The target, an aminopeptidase N C-terminal domain-containing protein from Gammaproteobacteria: YSDEELAFLIQHETNGFNQWQATQTLLERILLEDNSADTYIQAIQSTLPELVGSDPLLASRLFDVPTEGYLGSRIDQNYAPADIHVKREALLNRLAQELGSFWKDT

The starting design, a minibinder of 94 residues: SNDDIDFVFDNFSRLFPLAGNDGSDELFEQVREFVQRIKKIVKKKKDVSDEIKELAEEVDELLAELEEAVDDEDKDEVMNLLIRLFALLFALLQ

All structures and effects described here came from computation rather than experiment. The site was largely helical, with nonpolar target residues such as F63, L92, L99 and W103 alongside the polar S60, D64, E68 and E89. The binder met it mainly through helix 4, with support from helices 1 and 3. Each design was made from, and compared with, the best one so far, called the baseline.

For the R84G/A91I variant, binding was expected to be far weaker than the baseline's. In helix 4, the backbone of R84 had hydrogen-bonded to target S60, and A91 had rested on target P56. The variant could not be placed reliably on the target. Glycine may have loosened the helix, or isoleucine may have overfilled the space beside the proline.

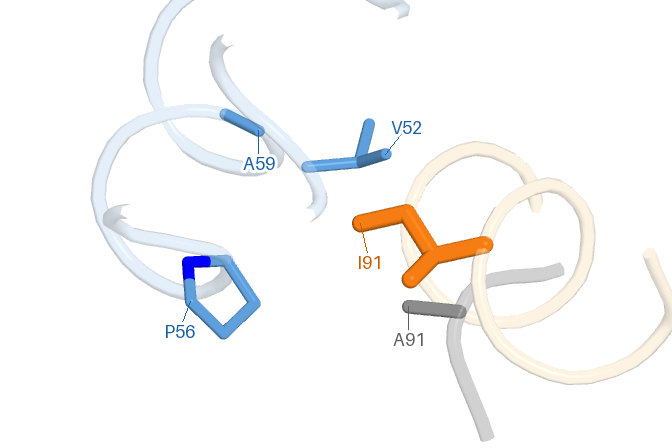
A91I beside target V52, P56 and A59, with the old side chain gray, the new one orange and target residues blue. Each close-up shows one of several predicted models, with close polar atoms joined by dashes; the text follows the consensus of the predictions, so the two can differ.

Predicted binding by the F9L/E51K variant resembled that of the baseline. In helix 1, F9 had covered target G100, W103 and K104, whereas the smaller leucine reached only the tryptophan. The new lysine in helix 3 merely grazed target G53. Neither replacement was kept.

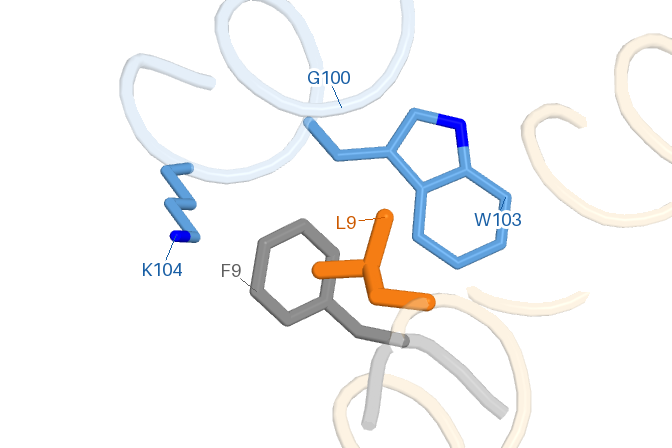
F9L beside target G100, W103 and K104.

By the model's reckoning, the R84H/F86Y variant was a far weaker binder than the baseline. R84 had bonded to target S60, and F86 had lain against target L99 and W103. No dependable complex emerged, so the cause was uncertain, although a tyrosine hydroxyl could be costly to bury among such nonpolar neighbors.

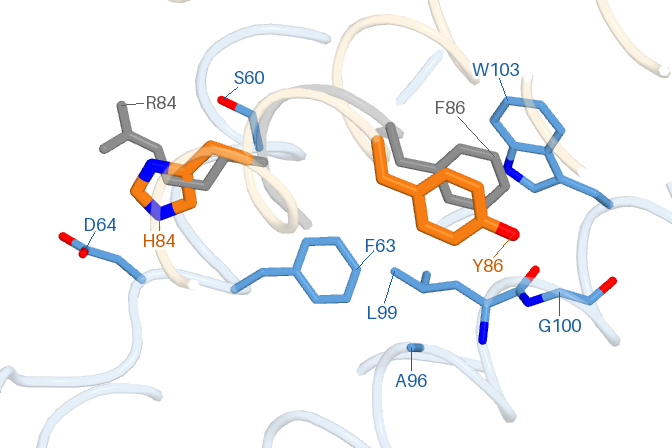
R84H/F86Y with target S60, F63, D64, L99 and W103.

Variant E58G/D76L, modelled against the target, showed essentially no change in affinity. Leucine removed a negative charge near target E68 and settled against target H85, E89 and L92, while glycine gave up most of the contact of E58 with target L57. Binder F12 also took over from I5 and V8 on target W103. Gains and losses may have cancelled, and the baseline stood.

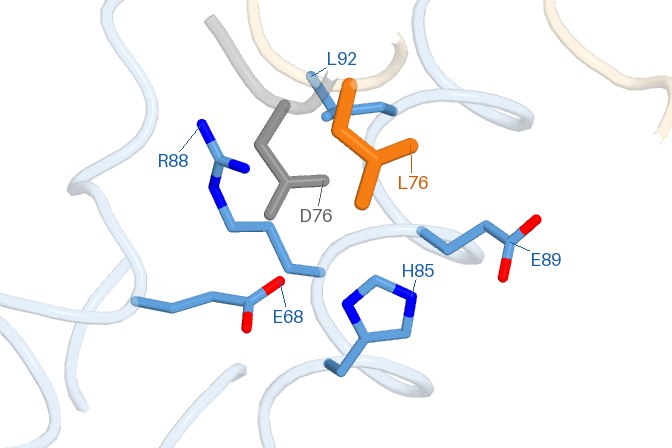
D76L among target E68, H85, R88, E89 and L92.

Variant L88N/F90Y behaved in the prediction as a compromised binder. L88 had touched target P56, L57 and S60, and F90 had sat among target V52, F102, W103 and T106. Both replacements added polarity to this end of helix 4, but without a trustworthy placement neither could be singled out.

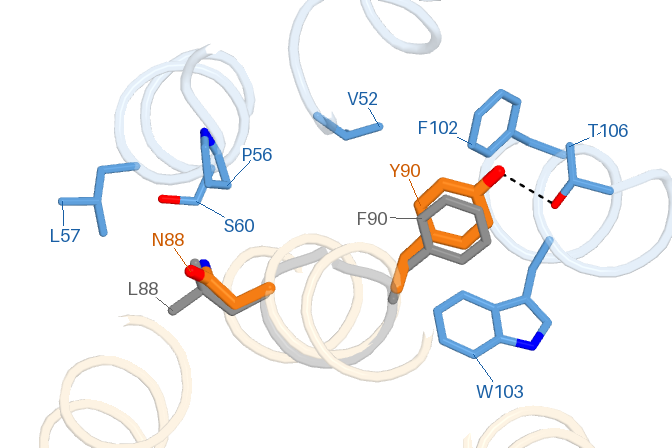
L88N/F90Y with target V52, P56, L57, F102, W103 and T106.

For the N80Y/F90H variant, the expectation was stronger binding than the baseline's. N80 had hydrogen-bonded to the backbone of target V65. Tyrosine bonded instead to target D64 and laid its ring against D64, V65 and L92, supplying both a polar tip and a broad surface. H90 kept the contacts of F90 except that with target F102. Binder R84 gained hydrogen bonds to target S60, although the salt bridge from binder K75 to target E89 was lost. The pair became the new baseline.

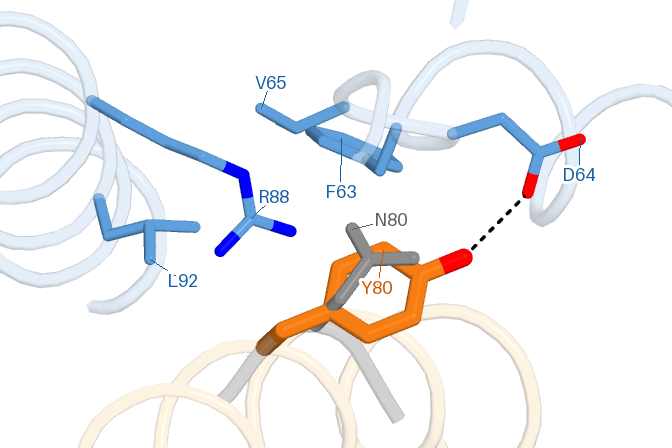
N80Y beside target F63, D64, V65, R88 and L92.

Computed binding by the E58G/H90M variant trailed that of the baseline. Glycine lost touch with target L57, and methionine met only target W103, where histidine had also reached V52 and T106. A ring may fill this spot better than a flexible chain, though the glycine could have shared in the loss.

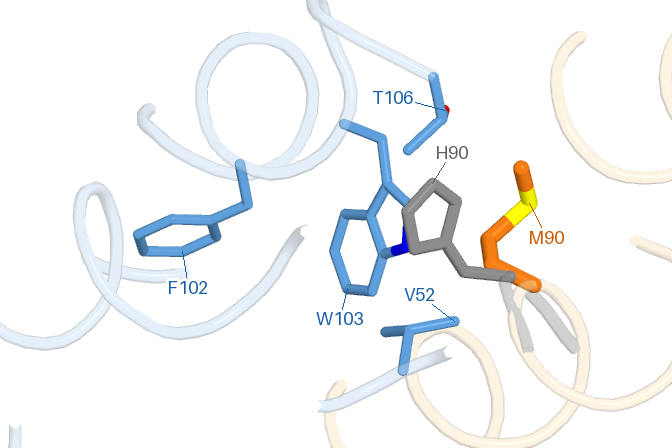
H90M beside target V52, F102, W103 and T106.

The model judged the E54M/Y80F variant a weaker binder than the baseline. Phenylalanine preserved the ring contacts with target D64, V65 and L92 but lacked the hydroxyl that bonded to D64, and binder R84 lost hydrogen bonds to target S60. This suggested a role for the hydroxyl, with the caveat that M54 also made less contact with target L57 than E54 had.

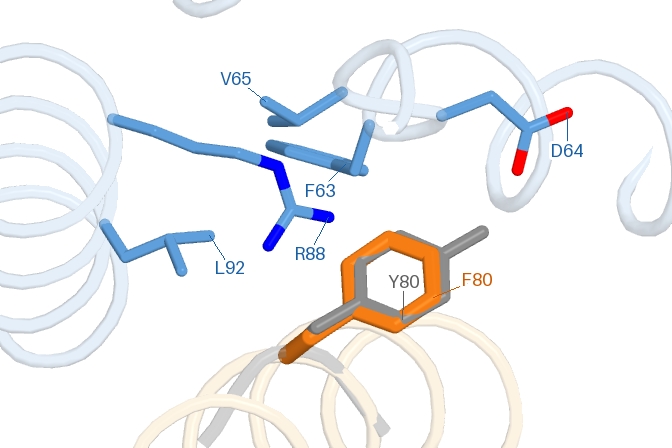
Y80F beside target F63, D64, V65, R88 and L92.

Variant V8M/I83V, assessed against the target, showed a large loss in predicted affinity. I83 had been lodged among target F63, L92 and L99, and V8 had leaned on target W103. The variant found no convincing binding position. Valine, one carbon smaller, may have left a gap in the central patch, or methionine may have crowded the helix 1 contact.

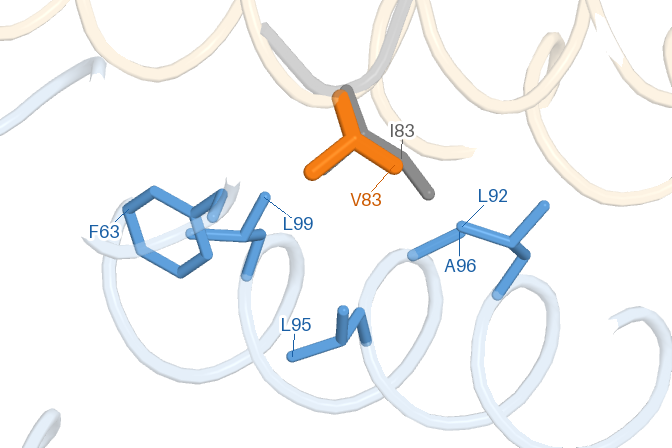
I83V among target F63, L92, L95, A96 and L99.

Variant I83M/R84Q was modelled as a severely compromised binder. Methionine kept target F63 but exchanged L92 and L99 for L95, A96 and W103. Glutamine still hydrogen-bonded to target S60 and avoided the like charge of target R61, yet it lost the arginine's salt bridge to target D64 and its contact with F63. Bonds to the serine were apparently not enough.

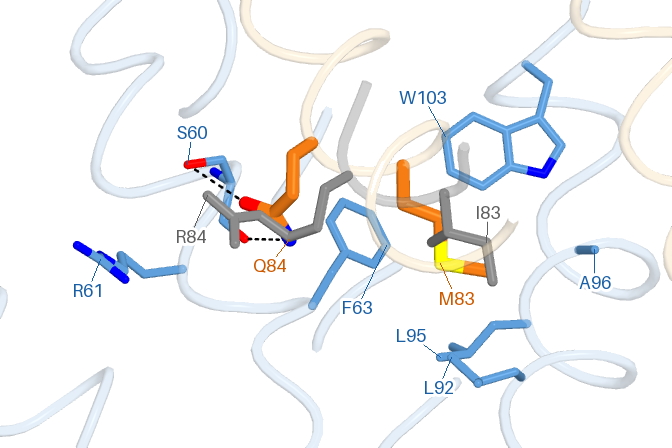
I83M/R84Q with target S60, R61, F63, L92, L95, A96 and W103.

For the K43R/A87I variant, binding was expected to be far stronger than the baseline's. A87 had touched only target S60 and F63, and isoleucine extended to L48 and A59 as well, plausibly filling nonpolar space that a methyl group left empty. Binder K75 regained its salt bridge to target E89, and binder H90 traded contact with target V52 for a hydrogen bond to T106. Position 43, in helix 2, had no lasting target contact with either residue, making A87I the likelier cause, though it was not tested alone. Both were carried into the new baseline.

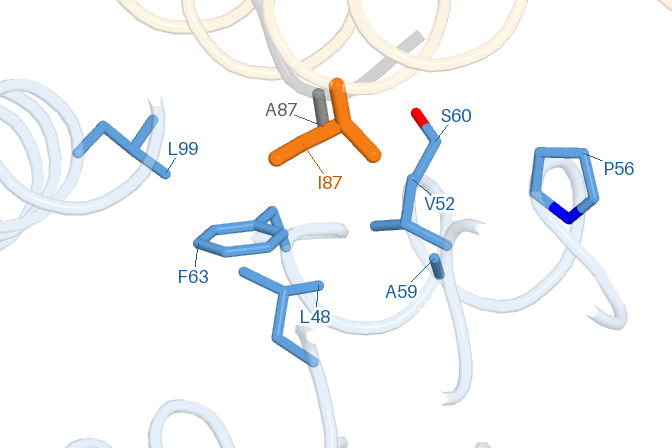
A87I among target L48, V52, P56, A59, S60, F63 and L99.

Predicted binding by the E54A/D76N variant fell far behind that of the baseline. Asparagine replaced repulsion from target E68 and E89 with a hydrogen bond to E89, seemingly a good exchange. Alanine, however, scarcely reached target L57, and binder I5, V8 and F9 all left target W103. The local benefit was perhaps outweighed by a shift in how the binder sat.

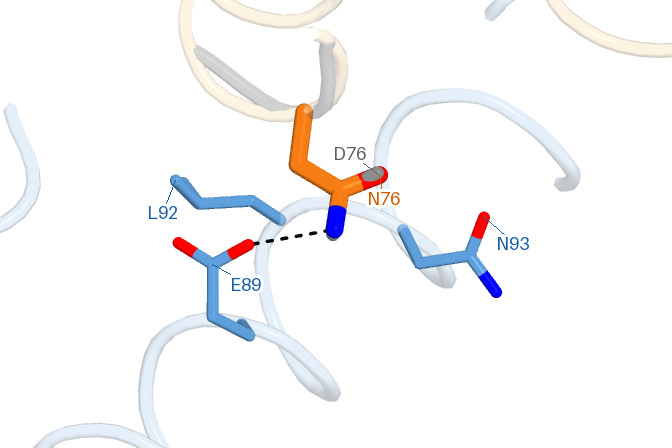
D76N near target E89, L92 and N93, with the old binder laid onto the new pose.

By the model's estimate, the S13E/R14K variant bound more weakly than the baseline. Neither helix 1 position had engaged the target consistently, and K14 still did not. E13 now met target G100, while binder I5 and V8 lost target W103 and binder F9 lost target K104. The larger glutamate may have nudged the helix aside.

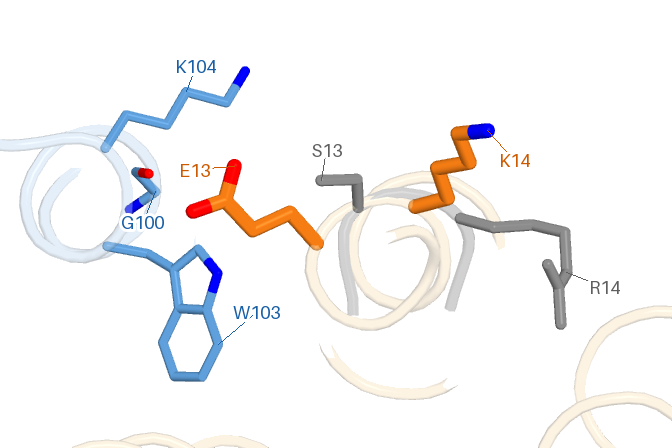
S13E/R14K near target G100, W103 and K104.

Variant Y80N/Q94S, modelled against the target, showed a loss in affinity. The restored asparagine bonded to the backbone of target F63 and V65 and still touched L92, but the tyrosine's hold on target D64 was gone, as were hydrogen bonds from binder R84 to target S60. Binder position 94 stayed clear of the interface, so the missing tyrosine was the more probable cause.

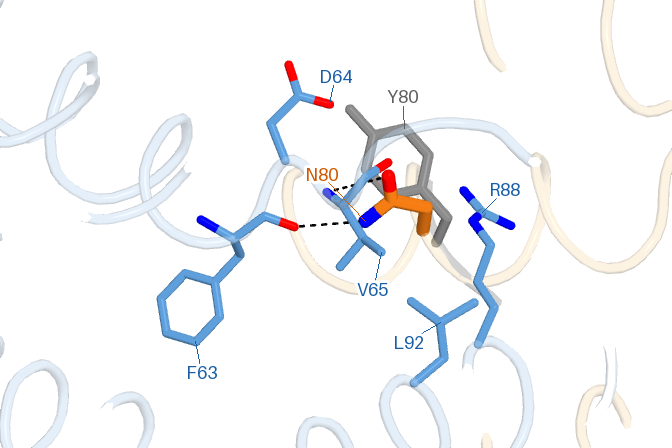
Y80N beside target F63, D64, V65, R88 and L92.

Variant I5L/L88I behaved computationally as a binder equivalent to the baseline. L5 met target W103 as isoleucine had. I88 kept target S60 and released L57, which binder L55 picked up. These exchanges between isomers appeared to be tolerated, but were not retained.

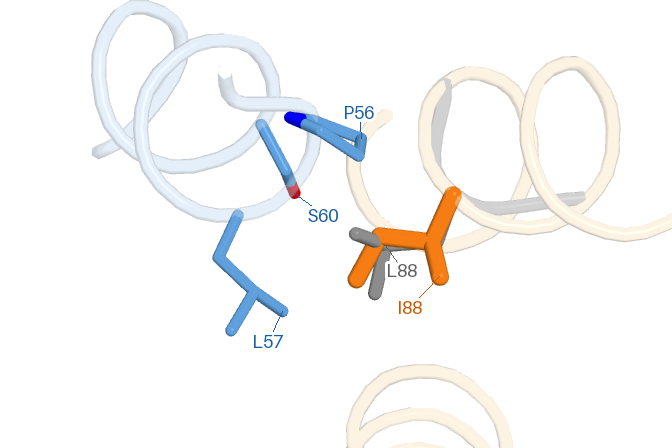
L88I beside target P56, L57 and S60.

For the F9L/L55T variant, binding was predicted to be weaker than the baseline's. L9 stayed on target W103, adding a backbone hydrogen bond, but lost K104. Threonine only brushed target P56, where L55 had rested, and binder I5 and V8 left target W103. Since F9L had appeared in an earlier neutral design, suspicion fell on L55T, although the baseline had changed in between.

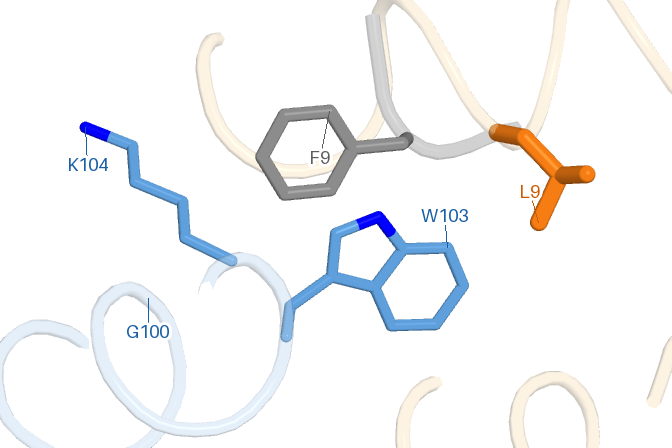
F9L with target G100, W103 and K104.

Modelled binding by the E58D/E77D variant lagged far behind that of the baseline. Both replacements kept the charge and shortened the side chain. D58 still touched target L57, and position 77 lost only a glancing contact with target R88. These local changes did not explain so large a drop, though binder I5 and V8 again left target W103, and binder E54 left target L57.

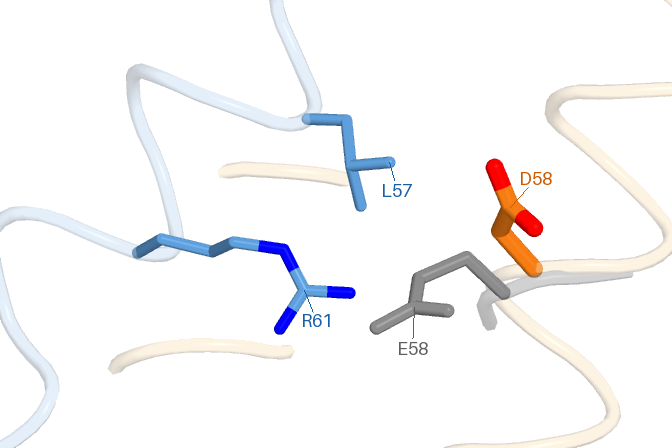
E58D beside target L57 and R61.

By the model's reckoning, the F86V/L88F variant was a far weaker binder than the baseline. Valine touched target W103 but no longer spanned the distance to L99, and helix 1 lost contacts with target W103 and K104. F88 met the same target residues as leucine, L57 and S60. Too little bulk at position 86, too much at 88, or both could have been responsible.

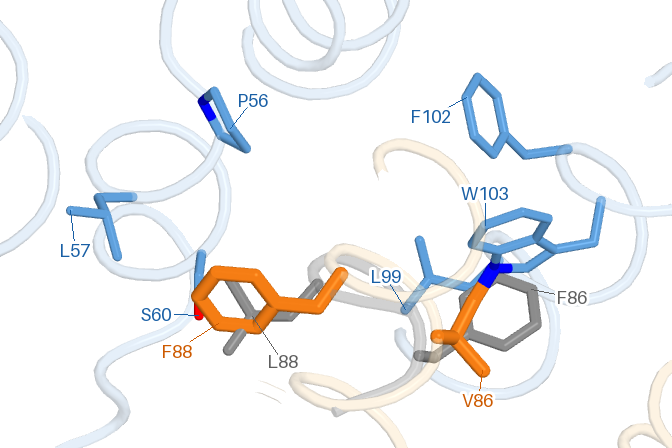
F86V/L88F with target P56, L57, S60, L99, F102 and W103.

The best design overall was K43R/N80Y/A87I/F90H, which had a confidently modelled interface and was predicted to bind far more strongly than the start: SNDDIDFVFDNFSRLFPLAGNDGSDELFEQVREFVQRIKKIVRKKKDVSDEIKELAEEVDELLAELEEAVDDEDKDEVMYLLIRLFILLHALLQ

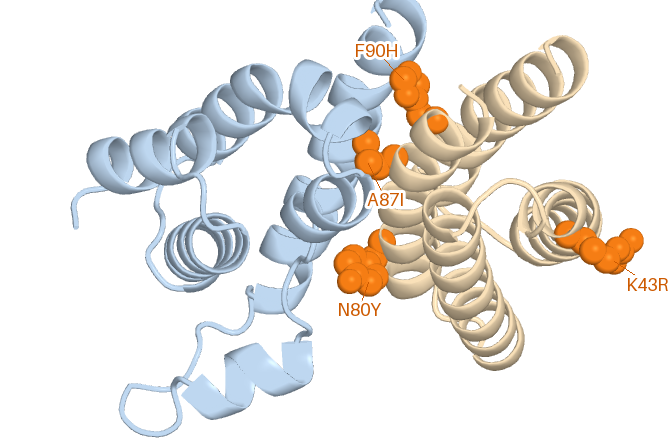
The final complex, with the target pale blue, the binder pale orange and the side chains that differ from the start as orange spheres.

The predictions favored a binder whose helix 4 fitted the target's nonpolar surface closely: isoleucine at 83 against target F63, L92 and L99, phenylalanine at 86 across target L99 and W103, and isoleucine at 87 reaching target L48 and A59. Around this core they favored side chains that combined surface contact with polar bonds, namely tyrosine at 80 for target D64, arginine at 84 for target S60 and D64, and histidine at 90 for target W103 and T106. Leucine or isoleucine suited position 88, and alanine suited 91. On the flanks, nonpolar residues at 5, 8 and 9 covered target W103, while binder E54, L55 and E58 lay along target P56 and L57.

Because the replacements came in pairs, these preferences remained inferences. The predictions disfavored designs that replaced binder I83, R84 or F86 or removed the hydroxyl of Y80. They also often disfavored peripheral changes, even conservative ones, that drew helix 1 away from target W103.